Nanobody recognition of a HlyC/CorC family transporter

The target is a HlyC/CorC family transporter from Alphaproteobacteria, or possibly one domain of it: MTIEDVMVPRADIVALSAAAPLEEVVAAVEQSRHSRLPLFEKDLDRIVGMIHVKDVLAHIGKPNTPSLKDLAREVLFVSPAMLVLDLLLEMRLKRTHMALVVDEFGGIDGLATIEDLVEEIVGDIEDEHDIAEPPQLETRPDGTLVADARATLEDFEAAVGEVLTDDEREDLDTLGGLVFNLVGRVPSRGELVSHPSGLEFEVLDSDPRRLKRLRVRNLPADE

The starting nanobody, numbered sequentially rather than by an antibody scheme: EVQLVESGGGVVQPGGSLRLSCAASGFTISDSNMYWYRQAAGIERELIASIIPGDSTFYVDSVKGRFTISRDNSENTMYLQMNSLRAEDTGLYYCAKAKKPSYYVRLSYSDADYWGQGTLVTVSS

Predicted structure:
């Protein structure tokens, strides 16, 4: 996977003029909805750095106003053929958050941010855990059930038998919602969550915002 | 109150030149984001050039190096100098104005809100 495959192309770059007055920058960032913008002089082929809105906010209303160029942070300039993982490593080493993708003539073909590249890596990790196209619920040879947290409680009980309360069936829609309700927060990977029925949920994958995959133990015996 | 009037269109041979003008009234052209668009038959209008406060200019790849956007603030007029014209440059050319000035740019989109009537450019031998 190369930078060319994942970059924001030139036509979609949102860039800020170095000629902008400092007082106008907050409004421009609010209108564009970007907190980090490349800074240009004359045209898009002359990028002189990157502006982060927080760096500008520190100077609003003060008597000595630096230029945007003085506040600009450094960017990397890279080839479209560069590999995503190689760029991530270089960004970490140089502590940069934005790379401009340049052609053989020095023109700007696109840009990439460290956040965008991280999202590509995180997505690939999730795909590796999903090697087969499994059903949302998969019984394992050891007698446990591996489930996508988005599996419905209806499908869950179809697979394992009626183990939930009437209130849970009425009030909750998914396994993820059930586990969240039991704990009152999104539990971390590796955490065990007990259900009053005797079931035990092991968190196989989560992020701070949501559960992704679970292992269910102590399933009712088929005998 | 805001008016944009294009002129300078016509018929020209391939390799030739034309200069389009956009006379503005009801606002100060130097304080605005201004655009040239063109529309060939059967397709959507396309943004081809922009000029923003501070006189930064932007062009799509198909016209870069051949077309030059400029403005004369004393005449409140914007220009498009078109050189090395090709058959594919044929179309209806519009000048346009953003509703609000801005200090950022995106080539794939503009916030054009006011439009002229257009001037026809035909490139044929």
């Amino acid at each position: 996977m190369t930078i060319e495959d994942v970059m924001v192309p030139r036509a979609d770059i949102v860039a800020l003029s170095a000629a902008a007055p400092l007082e106008e920058v907050v409004a421009a960032v609010e209108q564009s909805r970007h907190s980090r913008l490349p800074l240009f002089e004359k045209d898009l082929d002359r990028i002189v750095g990157m502006i982060h809105v927080k760096d500008v906010l520190a100077h609003i209303g003060k008597p000595n106003t630096p230029s945007l160029k003085d506040l600009a942070r450094e960017v990397l300039f890279v080839s479209p053929a560069m590999l995503v993982l190689d760029l991530l490593l270089e960004m970490r080493l140089k502590r940069t958050h934005m790379a401009l993708v340049v052609d053989e003539f020095g023109g700007i073909d696109g840009l990439a941010t460290i956040e965008d590249l991280v999202e590509e890596i995180v997505g690939d990790i999730e795909d590796e855990h999903d090697i087969a196209e499994p059903p949302q619920l998969e019984t394992r040879p050891d007698g446990t059930l591996v489930a996508d947290a988005r599996a419905t409680l209806e499908d869950f009980e179809a697979a394992v038998g009626e183990v939930l309360t009437d209130d849970e069936r009425e009030d909750l829609d998914t396994l993820g919602g059930l586990v969240f309700n039991l704990v009152g927060r999104v539990p971390s990977r590796g955490e065990l969550v007990s259900h009053p029925s005797g079931l035990e949920f092991e968190v196989l994958d989560s992020d701070p915002r949501r559960l992704k995959r679970l292992r269910v133990r102590n399933l009712p015996a088929d005998e | 109150e805001v008016q944009l009037v294009e002129s300078g269109g016509g018929v020209v041979q391939p390799g030739g030149s034309l200069r389009l003008s956009c006379a503005a009234s009801g606002f100060t052209i130097s304080d605005s984001n201004m655009y040239w668009y063109r529309q060939a038959a059967g397709i959507e209008r396309e943004l081809i050039a922009s000029i923003i406060p501070g006189d930064s200019t932007f062009y799509v790849d198909s016209v870069k190096g051949r077309f030059t956007i400029s403005r004369d603030n004393s005449e409140n007029t914007m220009y498009l100098q078109m050189n090395s014209l090709r058959a594919e440059d044929t179309g209806l050319y519009y000048c346009a104005k953003a509703k609000k000035p801005s200090y950022y740019v995106r080539l794939s989109y503009s916030d054009a809100d006011y439009w002229g009537q257009g001037t026809l450019v035909t490139v044929s031998s």

Structures and rankings are computed, not measured, and reflect how a prediction model judges each variant's interface.

1. Y103L replaces a tyrosine in the binder's CDR3 that lies against target A20, P21 and E24 and shares a backbone hydrogen bond with target S17. The variant ranks far lower than the starting design, which remains the incumbent. The model cannot place it confidently, perhaps because leucine lacks the ring's reach and flat face.

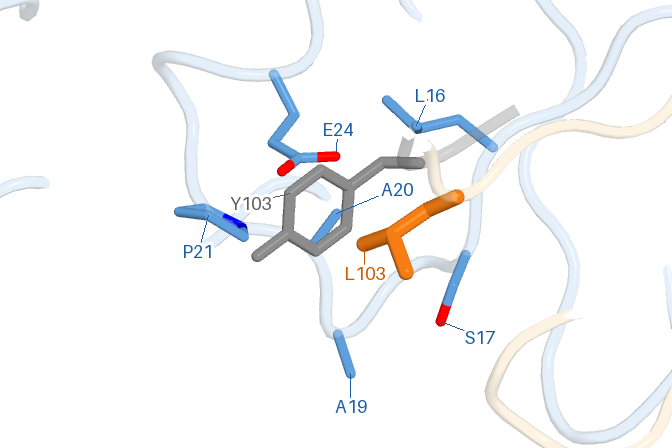
Y103L near target S17, A20, P21 and E24, with the old side chain gray, the new one orange and target residues blue. Here and below, any dashes link polar atoms that lie close in one sampled model; the discussion ignores those that don't recur across predictions.

2. F58I changes a CDR2 phenylalanine that touches target F40, D43 and L44. The ranking is essentially unchanged, and the incumbent stays. Isoleucine reaches only target F40, which suggests that the ring's wider coverage is dispensable.

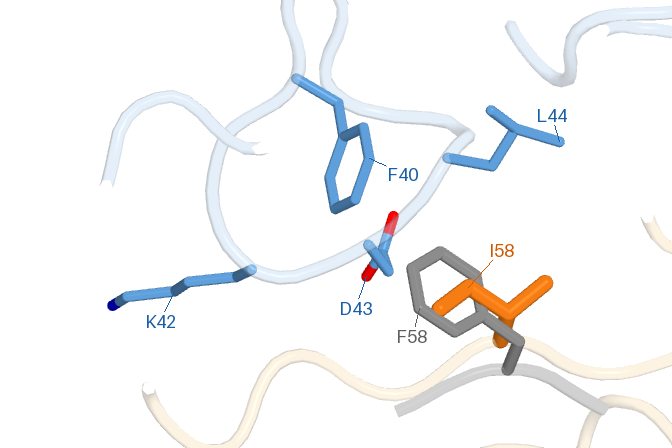
F58I beside target F40, D43 and L44.

3. V105D alters a CDR3 valine that rests on target F40 and hydrogen-bonds, backbone to backbone, with target A15. It ranks much lower and is discarded. No reliable binding pose emerges. A likely cause is the cost of burying a charge against a nonpolar surface.

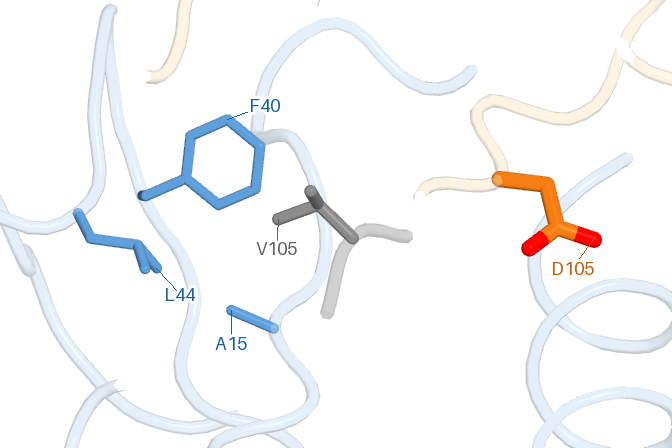
V105D laid onto the earlier design's pose, with target A15, F40 and L44.

4. V105Y puts an aromatic ring in place of the same valine, next to target A15 and F40. This variant also falls far below the incumbent, so valine stays. Its placement is again uncertain, possibly because the site suits a compact side chain.

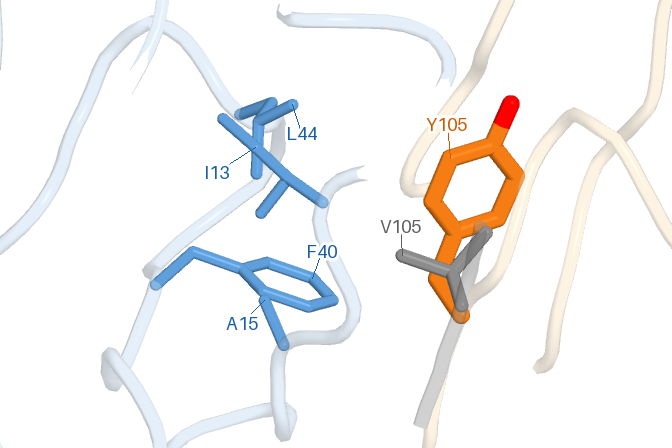
V105Y with target I13, A15, F40 and L44.

5. Y104V shortens a CDR3 residue that spans target V14, A28 and Q31. The variant ranks higher and becomes the incumbent. Valine touches only A28, on a target helix, while binder S102 gains a hydrogen bond to target Q31. The benefit may lie in how the neighboring loop settles, since the mutated residue itself covers less of the target.

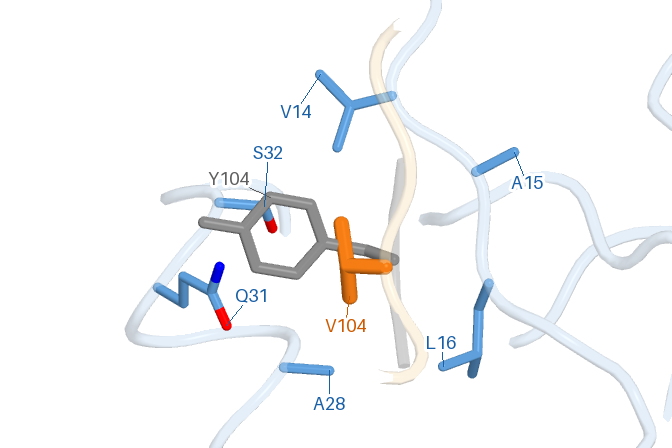
Y104V among target V14, A28 and Q31.

6. S56T adds a methyl group to a CDR2 serine lying against target F40 and K42. The ranking drops sharply, and serine is retained. Threonine touches the same residues, so the contacts do not explain the loss. Its branched side chain may be awkward for this part of the loop.

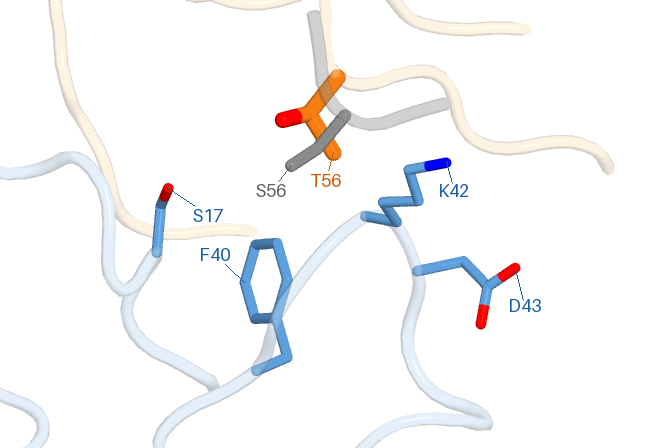
S56T next to target F40 and K42.

7. S108I replaces a CDR3 serine that sits against target A11 and hydrogen-bonds to both the A11 backbone and target D12. It ranks lower and is dropped. Isoleucine keeps the contact and backbone pairing with A11 but loses serine's other hydrogen bonds. Binder R106 also leaves target D12, and binder L107 loses its backbone bond to A11, so the cost may come from disturbing this whole stretch.

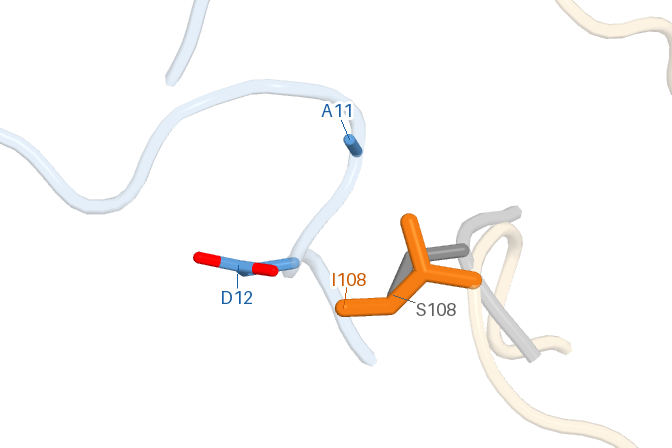
S108I beside target A11 and D12.

8. F58L returns to the binder phenylalanine that covers target F40, D43 and L44. This variant ranks higher, and L58 is carried forward with V104. Leucine touches only F40, and binder D61 gains a salt bridge to target R10. Isoleucine had the same direct contact without a gain, so leucine's different branching may let the surrounding surfaces meet more favorably.

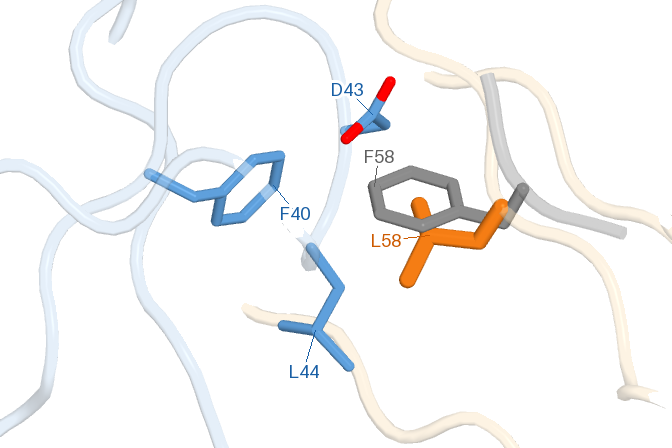
F58L with target F40, D43 and L44.

9. V104Y restores the original tyrosine where the binder's valine touches target A28. The result ranks far lower, leaving the incumbent in place. Tyrosine reaches target V14, L16, A28 and Q31 and hydrogen-bonds to Q31. These contacts give no evident reason for the fall, and they show that a wider footprint need not improve predicted binding.

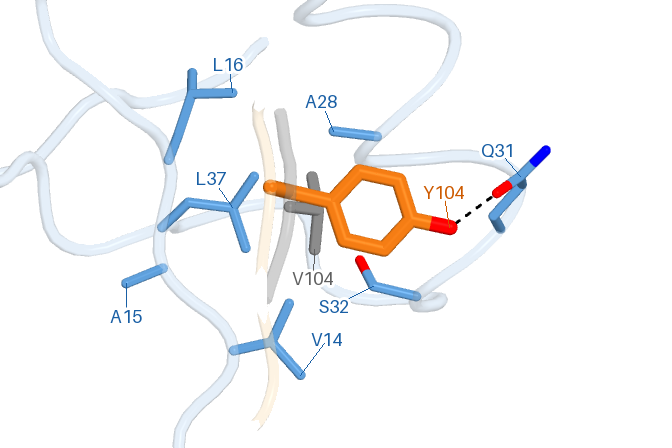
V104Y among target V14, L16, A28 and Q31.

10. S56T and V105Y together change the binder serine beside target F40 and K42 and the valine beside target A15 and F40. The pair ranks far below the incumbent, and neither is kept. T56 retains serine's contacts, while Y105 retains valine's and adds target L44. Binder R106 and S108 both lose their hold on target D12. Each mutation was costly alone in an earlier design, so both may contribute.

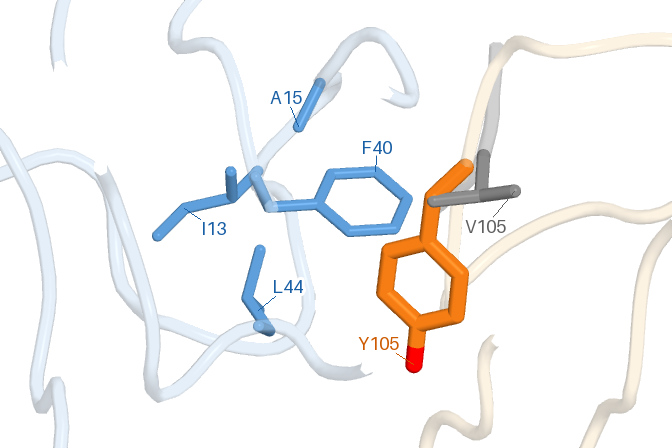
V105Y in the double variant, with target I13, A15, F40 and L44.

11. V105Y now appears alone on the incumbent, replacing the valine that meets target A15 and F40. Again the ranking is much lower, and valine remains. Tyrosine preserves the backbone bond and the F40 contact, but binder R106 parts from target D12 and binder L107 from target L44. The mutation is thus damaging without S56T, probably because the ring displaces its neighbors in the loop.

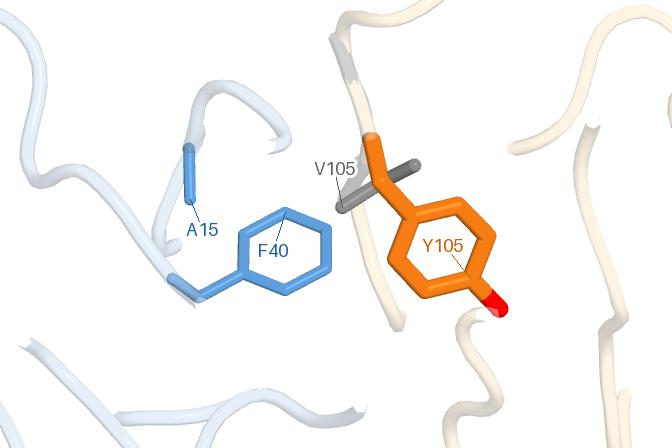
V105Y beside target A15 and F40.

12. V104W places the largest aromatic side chain where the binder's valine meets target A28. It ranks about level with the incumbent and is not adopted. Tryptophan touches target V14, A28, Q31 and S32 and hydrogen-bonds to Q31. The site evidently has room, so bulk alone cannot account for tyrosine's poor showing.

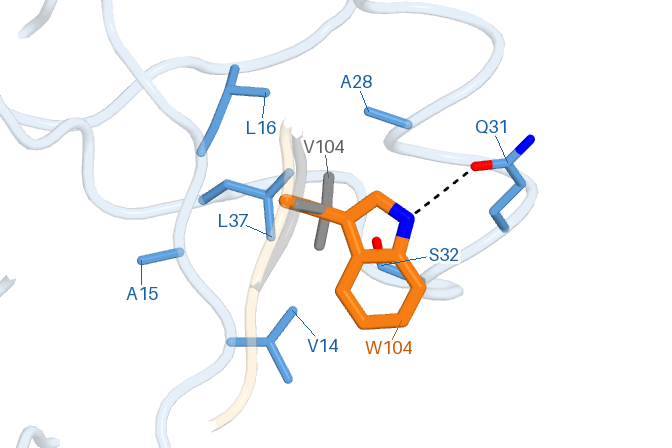
W104 of the V104W variant among target V14, A28, Q31 and S32.

13. S56G and S108H replace two binder serines, the first against target F40 and K42, the second hydrogen-bonded to target A11 and D12. Together they rank higher and define the new incumbent. Glycine only grazes F40 and K42, and histidine rests on A11 without serine's hydrogen bonds. Contact with target L44 passes from binder L107 to binder L58. Glycine may let CDR2 settle differently, or histidine may cover A11 better, but neither mutation is tested alone.

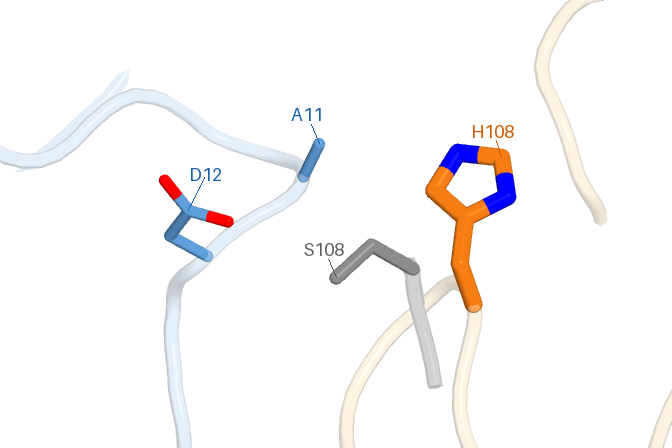
S108H next to target A11 and D12.

14. V104Y is made in this new background, again replacing the valine on target A28. The variant ranks far lower and is set aside. Tyrosine contacts target V14, L16, A28 and Q31 and hydrogen-bonds to Q31. Binder S102 loses its own bond to Q31, and binder V105 no longer nestles against target A15. The ring may unsettle the loop, although variant 9 falls without these losses.

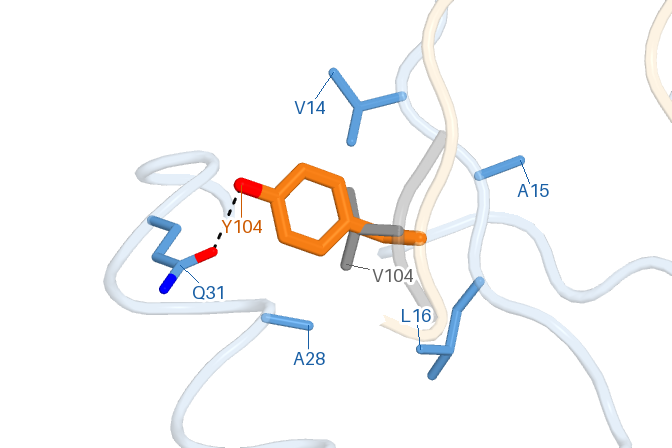
V104Y with target V14, A15, L16, A28 and Q31.

15. P53W and V105F enlarge a CDR2 proline that just brushes target A19 and the CDR3 valine seated on target A15 and F40. The ranking falls steeply, and the incumbent stands. The model finds no convincing arrangement for the complex. Crowding at binder position 105 would agree with the tyrosine results, but the effect of P53W cannot be separated from it.

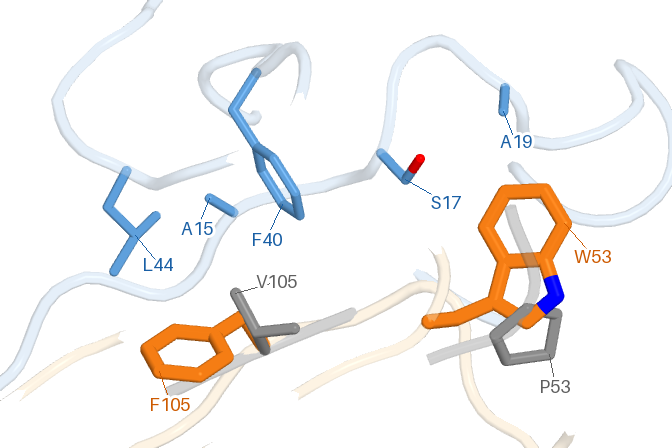
P53W and V105F with target A15, S17, A19, F40 and L44.

The best design is variant 13, which carries S56G, F58L, Y104V and S108H. It ranks far higher than the start, and its interface is predicted with confidence.

Its sequence is: EVQLVESGGGVVQPGGSLRLSCAASGFTISDSNMYWYRQAAGIERELIASIIPGDGTLYVDSVKGRFTISRDNSENTMYLQMNSLRAEDTGLYYCAKAKKPSYVVRLHYSDADYWGQGTLVTVSS

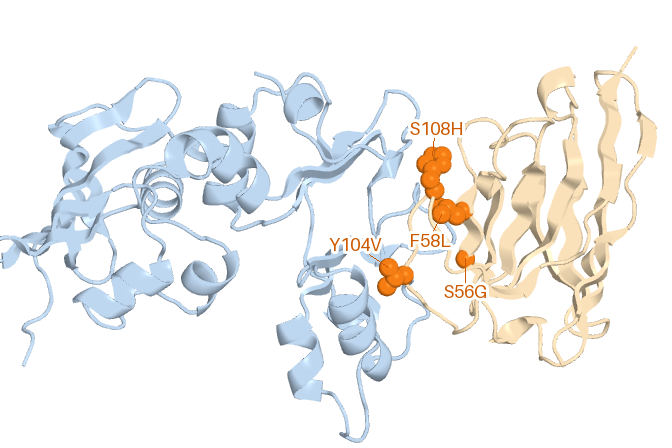
The final complex, with the target pale blue, the binder pale orange and side chains that differ from the start as orange spheres.

The predictions favor a binder whose CDR3 runs along the target from R10 to P21 and reaches the helix bearing E24, A28 and Q31. Backbone hydrogen bonds join binder Y103 to target S17, binder V105 to target A15 and, in CDR2, binder T57 to target K42. Binder R106 and L107 cover target V14, R10 and A11, binder S102 hydrogen-bonds to target Q31, and framework K64 forms a salt bridge with target D45, though no variant mutates these supporting residues.

Among the binder side chains tested, the predictions prefer tyrosine to leucine at 103, compact nonpolar valine at 105, and leucine to phenylalanine or isoleucine at 58. Valine suffices at 104, where tryptophan offers no clear advantage. Glycine at 56 and histidine at 108 are favored as a pair. The predictions disfavor aspartate or tyrosine at 105, tyrosine at 104, threonine at 56, isoleucine at 108, and the combination of W53 with F105. On this surface, the modelled fit of the loops appears to matter more than how much of the target any single side chain touches.